The target was an Hpt domain-containing protein from Aureimonas ureilytica, a member of a family known for passing phosphoryl groups along signalling relays. The site was a largely helical surface, with a hydrophobic patch flanked by charged side chains.

Target sequence: MKMSSCSQDLPVFDRTILLTNCGGDETLVGEIEGLLLAQLSVARRSLREVAPDERMGIAHALKGTARSCGALRLGDLAARLEGEPEAEENVASVTEAILSLEETLRADLACVTGAG

Starting antibody Fv: VH: QVQLPESGPRLVKPSETLSLTCSVSGESISSSEYIWTWIRQHPGKGLEWIGNIYDGDITNYSPSLKTRLTISIDTSKNQFYLRLNSATAADTAVYYCARISLALPVSSNDDEDQHVWGQGTTVTVSS VL: DIVMTQSPLSLPVTPGEPASISCRSSQSYYFGNFKIQNDWYLQKPGQSPQLLIYLASNRASGVPDRFSGSGSGTYFTLKISRVEAEDVGVYYCMQSRVRSVTFGQGTKVEIK

Co-folded model of the target and the binder:
Amino acid sequence: MKMSSCSQDLPVFDRTILLTNCGGDETLVGEIEGLLLAQLSVARRSLREVAPDERMGIAHALKGTARSCGALRLGDLAARLEGEPEAEENVASVTEAILSLEETLRADLACVTGAG
Amino acid sequence: QVQLPESGPRLVKPSETLSLTCSVSGESISSSEYIWTWIRQHPGKGLEWIGNIYDGDITNYSPSLKTRLTISIDTSKNQFYLRLNSATAADTAVYYCARISLALPVSSNDDEDQHVWGQGTTVTVSS
Amino acid sequence: DIVMTQSPLSLPVTPGEPASISCRSSQSYYFGNFKIQNDWYLQKPGQSPQLLIYLASNRASGVPDRFSGSGSGTYFTLKISRVEAEDVGVYYCMQSRVRSVTFGQGTKVEIK
């Protein structure tokens, strides 16, 4: 059955948003993808280790960074974590979204360096 | 305190592989806030970036060295490595490893977290 | 790729005088909270490079306040308000990016 109320099925990564925000510059896209990968790894580890009141700051930064890079699913989940930082299911959801985004970015970054 | 001593053979014969190890002490090399970097300096010349590795396996290489260069990491030994194949006299240099901070918006470090360099090791490529 | 050009390449100074070194990059990138870094190093004779300035304007730990950095975009400046004899050496600007690190050619500062 294809009936879904899936307005919350945001894309893991909308590359068009990132490219547009980089002014069409593919070199800058690659640099930002690299920085985002590093940011995601730090955020994933930090969310496991910090108290809930510190999660809010991490979630706030992730929300803005994710949305500007076209990572709309992570941006939405980070917004939920920011609003309910004590909910462990929100940490789990953000962590899963981070892992999915990392996989997607690694694939895109490899293609960017290979596109002549 | 974080330290990054370089080690490896000081003399390499032409056509052989130049191999260096950077041993990281004082912190875990698996941190993603840093790029683990090789830099060299030819006699009487300026600093030249060779390449880096971050996030455990993402490598970037200087275009002039890319076809001969491998950088790798072993987190269990807390080390990262440089291999430069087919060495020539032009590869004679002081080689540095370095930890370069990315200054990420979400960071486990404060804004005083700074780049750290090794002391350098001289490698001579000669018959 | 990115080219960084320092000026001047040689800078003879008298102790007590100010000094200024500039660095220009061929590209400038800004994106959200991510910044392309510009750093300054001093390599004293026989030593490894020492970090002086990071993120264009922050002094590294232990660096005297006579050193200051400024700039944005493609143009960056290091200033020494009063050169001391111990400040001799070669100064390098460096831009650190995730996918590359680029150095300027170096500026040799020496006592005239």

Residues are numbered sequentially along each chain, and those not marked heavy or light belong to the target. Every structure and outcome here was computed, and none was measured in a laboratory.

At the outset, light Tyr29, Phe31 and Phe34 covered the patch around Leu28, Ile32 and Leu35, while light CDR3 lay against Glu31. Heavy CDR3 rested on Ala38 and Gln39, and heavy Asp55 formed a salt bridge with Arg106.

The first step changed heavy aspartate 57 to arginine and light isoleucine 36 to alanine, neither of which had a lasting target contact. The pair was predicted to boost binding and became the current lead. Light Ala36 stayed clear, and heavy Arg57 sat near the like-charged Arg106, which hardly explained a gain. Adjustments elsewhere may have mattered: heavy Glu33 gained a salt bridge with Arg45, and heavy Ser32 switched its hydrogen bond from Ser41 to Arg106.

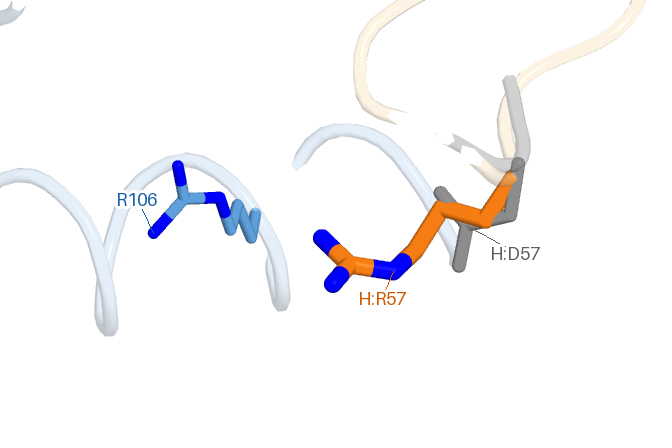
Heavy aspartate 57 to arginine beside Arg106, with the old side chain gray, the new one orange and the target blue. In every panel, a dashed line is a polar contact in that particular model; a bond that most other predictions lack is treated as absent in the text.

Next came light tyrosine 29 to alanine and light phenylalanine 31 to leucine. The tyrosine had covered Leu28, Ile32 and Leu35, and the phenylalanine had nestled among Leu18, Asn21, Cys22, Ile32, Ser68 and Cys69. This variant was predicted to bind much more weakly. Light Ala29 only grazed Leu28, and light Leu31 kept just Asn21 and Ile32, suggesting that the smaller side chains together left the patch underfilled.

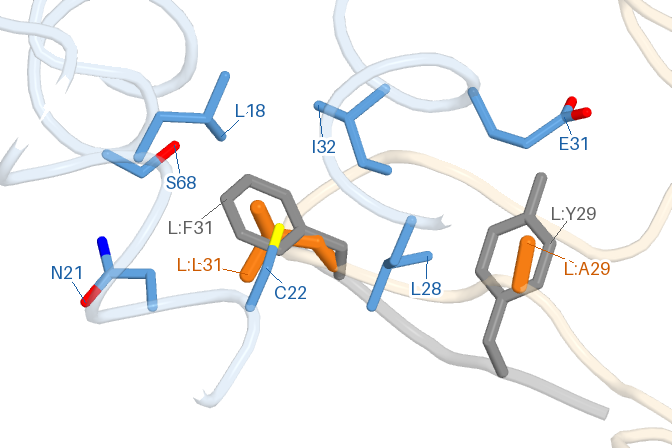
Light tyrosine 29 to alanine and phenylalanine 31 to leucine, with Leu18, Asn21, Leu28 and Ile32.

Heavy serine 107 to histidine replaced a CDR3 residue that just brushed Val42. The substitution was predicted to be harmless, but no improvement, and was not kept. The histidine found no stable partner, so little seemed to be gained or lost.

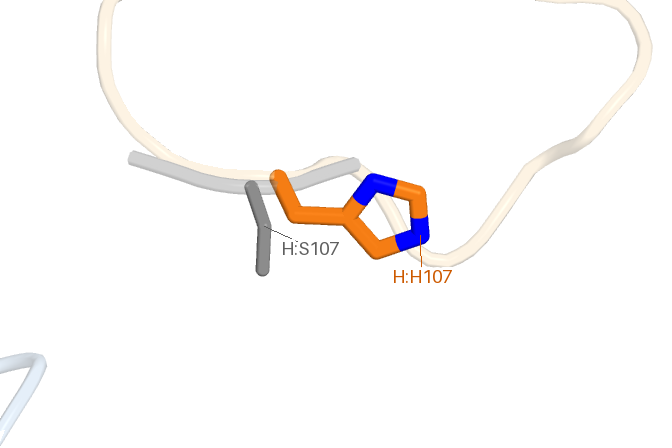
Heavy serine 107 to histidine, with no target residue near enough to show.

In light CDR3, arginine 97 to tyrosine was paired with valine 98 to lysine. The arginine had leaned on Glu31, while the valine had hydrogen-bonded to it through the backbone and touched Gly34 and Leu35. Together they were expected to reduce affinity sharply. Light Tyr97 lost touch, and light Lys98 formed a salt bridge with Glu31 but gave up the valine's backbone bond and nonpolar contacts. The new charge pair apparently could not cover those losses.

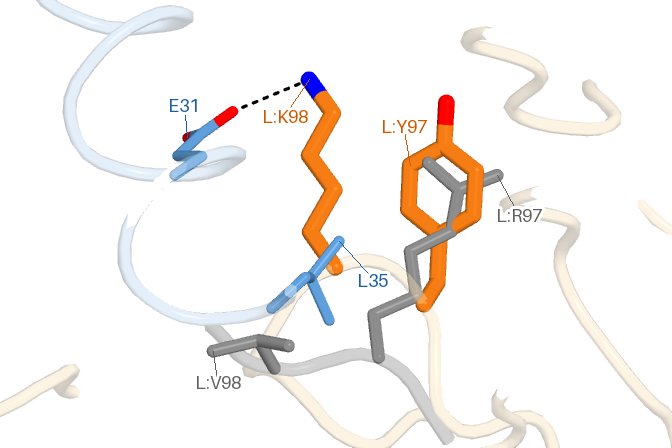
Light arginine 97 to tyrosine and valine 98 to lysine, near Glu31 and Leu35.

Heavy aspartate 55 to tryptophan altered the residue that lay against Leu37 and paired with Arg106. It was predicted to be very harmful. The ring still rested on Arg106, but the salt bridge was gone, as was the hydrogen bond from heavy Ser32. Bulk was probably a poor replacement for charge here.

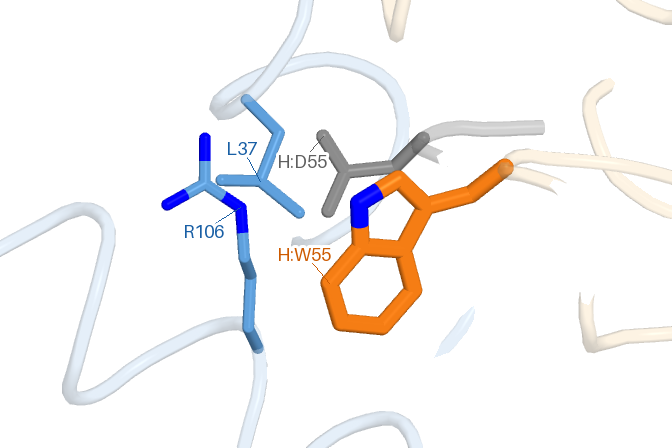
Heavy aspartate 55 to tryptophan, beside Leu37 and Arg106.

The next step changed heavy glutamate 33 to phenylalanine, at a position touching Val42 and forming a salt bridge with Arg45. Predicted binding was greatly diminished. The variant could not be placed reliably on the target, so its contacts were unknown, though an aromatic ring might fit badly at this partly polar spot.

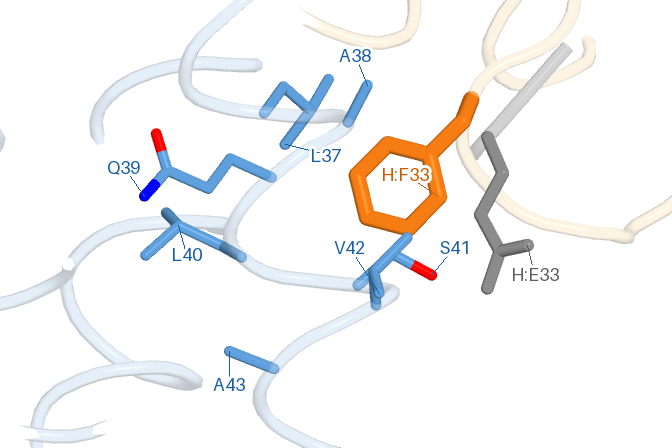
Heavy glutamate 33 to phenylalanine, overlaid on the earlier pose near Ala38, Ser41 and Val42.

Light glycine 32 to alanine added a methyl group at a CDR1 position with no persistent target contact. It was expected to enhance affinity, and the variant became the current lead. The alanine settled against Thr65 and made a backbone hydrogen bond to it. Since alanine is less flexible than glycine, it may also have steadied the loop carrying the aromatic residues.

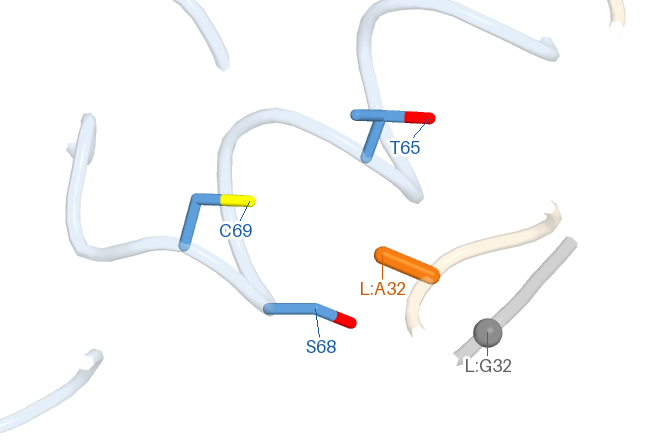
Light glycine 32 to alanine, with Thr65, Ser68 and Cys69.

Heavy serine 107 to leucine revisited a residue that had no regular partner in the current lead. The result was predicted to bind more weakly. The leucine only skimmed Ile58, and light Tyr29 gained contact with Glu31. Neither explained the decline, and size alone seemed unlikely given that histidine had been tolerated.

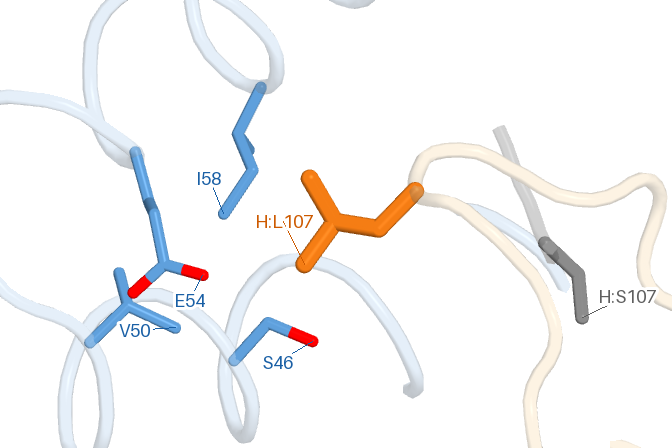
Heavy serine 107 to leucine, near Ser46, Val50, Glu54 and Ile58.

Heavy glutamate 33 to methionine followed. By now the glutamate was hydrogen-bonding to Ser41 as well as touching Val42 and pairing with Arg45. A large loss of affinity was expected, and again no trustworthy pose emerged. With a flexible nonpolar side chain faring as poorly as a rigid one, the position seemed to need polarity.

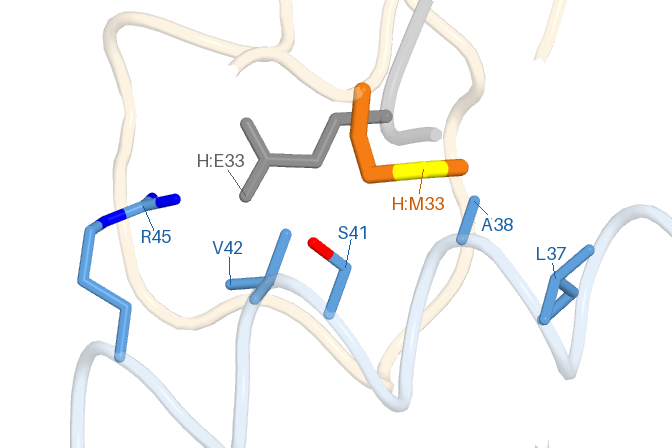
Heavy glutamate 33 to methionine, overlaid on the earlier pose near Ser41, Val42 and Arg45.

Heavy aspartate 55 to glutamate lengthened the acid facing Leu37 and Arg106 by one carbon. This was predicted to diminish binding. The salt bridge and packing both survived, so the contacts gave no clear reason, although the shorter side chain may hold its charge in a better position.

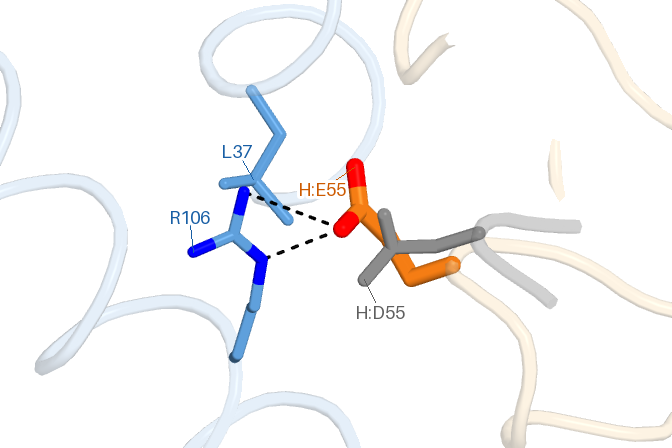
Heavy aspartate 55 to glutamate, beside Leu37 and Arg106.

Heavy leucine 102 to methionine was then combined with heavy serine 107 to alanine. The leucine had rested on Leu35, and the serine had no consistent contact. Predicted affinity was essentially unchanged, and the current lead stayed. The methionine reached Ala38 as well as Leu35, and the alanine brushed Val42. Heavy Val106 gained contacts while heavy Leu104 and Pro105 lost some, so the changes may have cancelled out.

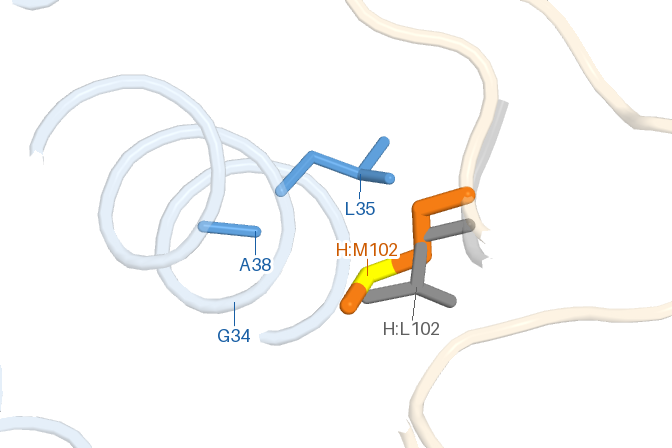
Heavy leucine 102 to methionine, with Gly34, Leu35 and Ala38.

Another step joined light phenylalanine 34 to tryptophan with light arginine 99 to tyrosine. The phenylalanine had sat among Ile32, Leu35, Leu36, Gln39 and Thr65, while the arginine had touched Glu31 and Thr113, with a backbone hydrogen bond to Glu31. The combination was predicted to be severely harmful, and its placement was uncertain. Tryptophan may have crowded a snug pocket, or Glu31 may have missed its positive neighbour, but the two could not be separated.

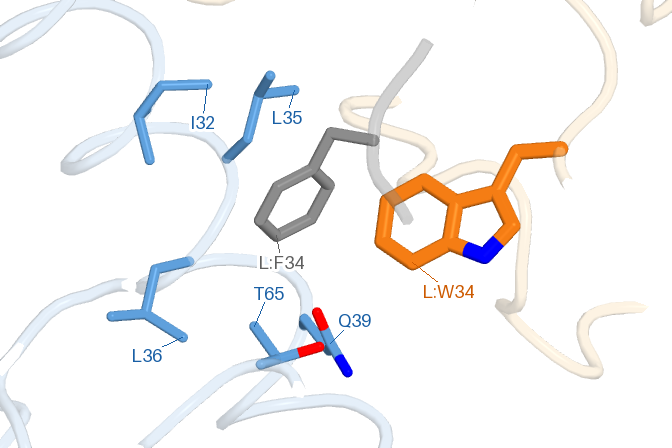
Light phenylalanine 34 to tryptophan, overlaid on the earlier pose among Ile32, Leu35, Leu36, Gln39 and Thr65.

Heavy serine 31 to asparagine, heavy histidine 115 to asparagine and light valine 98 to phenylalanine came together. Only the valine had engaged the target, at Glu31, Gly34 and Leu35. This variant was predicted to bind more tightly and took over as the current lead. Neither asparagine made a lasting contact, and the phenylalanine kept the valine's partners and backbone bond. Heavy Ser32 gained a hydrogen bond to Arg45 as heavy Glu33 lost its salt bridge, and heavy Tyr54 moved from Gly34 to Ala38. Fuller packing by the ring was plausible, but no substitution could be credited alone.

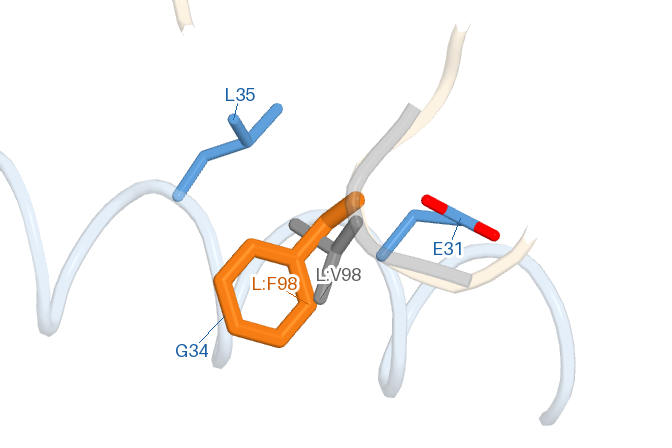
Light valine 98 to phenylalanine, against Glu31, Gly34 and Leu35.

On the heavy chain, aspartate 55 to tryptophan returned with proline 105 to histidine and serine 108 to valine. The aspartate had paired with Arg106, the proline had grazed Gln39, and the serine had lightly met Val42 and Ser46. The set was expected to reduce affinity greatly. The antibody shifted, both new CDR3 residues lay out of contact, and heavy Ser32 lost its hydrogen bonds. Tryptophan again touched Arg106 without a salt bridge, which probably contributed, given its earlier effect alone.

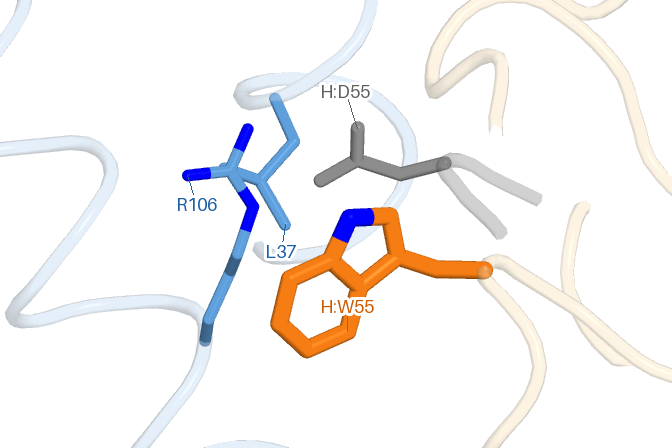
Heavy aspartate 55 to tryptophan, with Leu37 and Arg106.

Heavy proline 105 to alanine, serine 107 to leucine and serine 108 to threonine altered CDR3 residues that only skirted Gln39, Val42 and Ser46. Much weaker binding was predicted. The leucine packed against Val42, but its altered neighbours made no steady contact. Heavy Glu33 regained its salt bridge, while heavy Ser32 lost its bonds to Ser41 and Arg45. These lightly touching residues may have helped set the loop's shape.

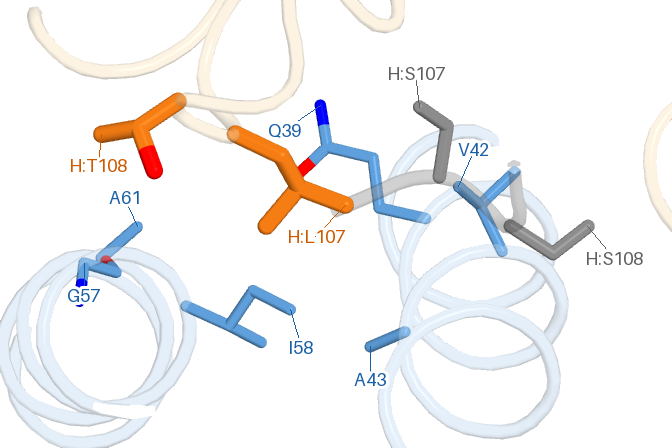
Heavy serine 107 to leucine and serine 108 to threonine, near Gln39, Val42 and Ile58.

Heavy valine 106 to threonine was tried with light tyrosine 29 to glutamine. The valine had touched Gln39 and Ile58, with a backbone hydrogen bond to Gln39, and the tyrosine had covered Leu28, Glu31, Ile32 and Leu35. The pair was predicted to diminish binding. The threonine merely brushed Val42 and the glutamine lost contact, suggesting that these more polar replacements suited the hydrophobic surfaces poorly.

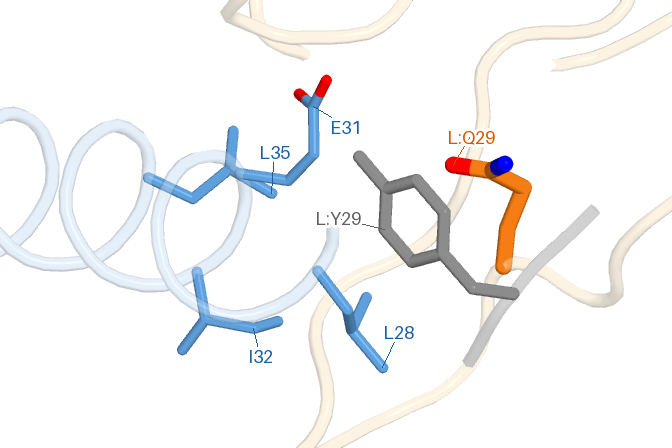
Light tyrosine 29 to glutamine, with Leu28, Glu31, Ile32 and Leu35.

The best design carried heavy Asn31, Arg57 and Asn115 with light Ala32, Ala36 and Phe98. It was predicted to bind far more tightly than the starting antibody, with a confidently modelled interface.

Final sequence: VH: QVQLPESGPRLVKPSETLSLTCSVSGESISNSEYIWTWIRQHPGKGLEWIGNIYDGRITNYSPSLKTRLTISIDTSKNQFYLRLNSATAADTAVYYCARISLALPVSSNDDEDQNVWGQGTTVTVSS VL: DIVMTQSPLSLPVTPGEPASISCRSSQSYYFANFKAQNDWYLQKPGQSPQLLIYLASNRASGVPDRFSGSGSGTYFTLKISRVEAEDVGVYYCMQSRFRSVTFGQGTKVEIK

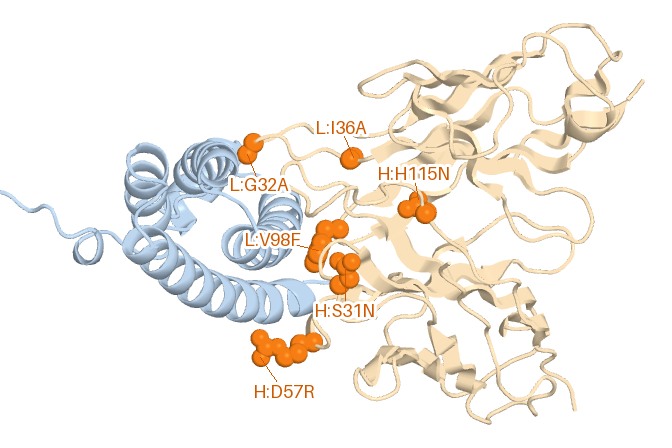
The final complex, with the target pale blue, the antibody pale orange and the substituted side chains as orange spheres.

For this target, the predictions favored aromatic cover of the patch around Ile32 and Leu35 by light Tyr29, Phe31 and Phe34, with a small alanine at light 32 against Thr65. Light CDR3 did best with a hydrophobic residue at 98 between arginines that met Glu31. Those aromatics and arginines were only changed in combinations, so their individual weights remained uncertain. On the heavy chain, the predictions favored nonpolar residues at 102, 104 and 106 along the stretch from Leu35 to Val42, a short acid at 55 facing Arg106, and polar Ser32 and Glu33 near Ser41 and Arg45. They argued against shrinking the aromatic cluster, putting hydrophobic side chains at heavy 33 or 55, placing leucine at heavy 107, and giving up packing and a backbone hydrogen bond for a new salt bridge.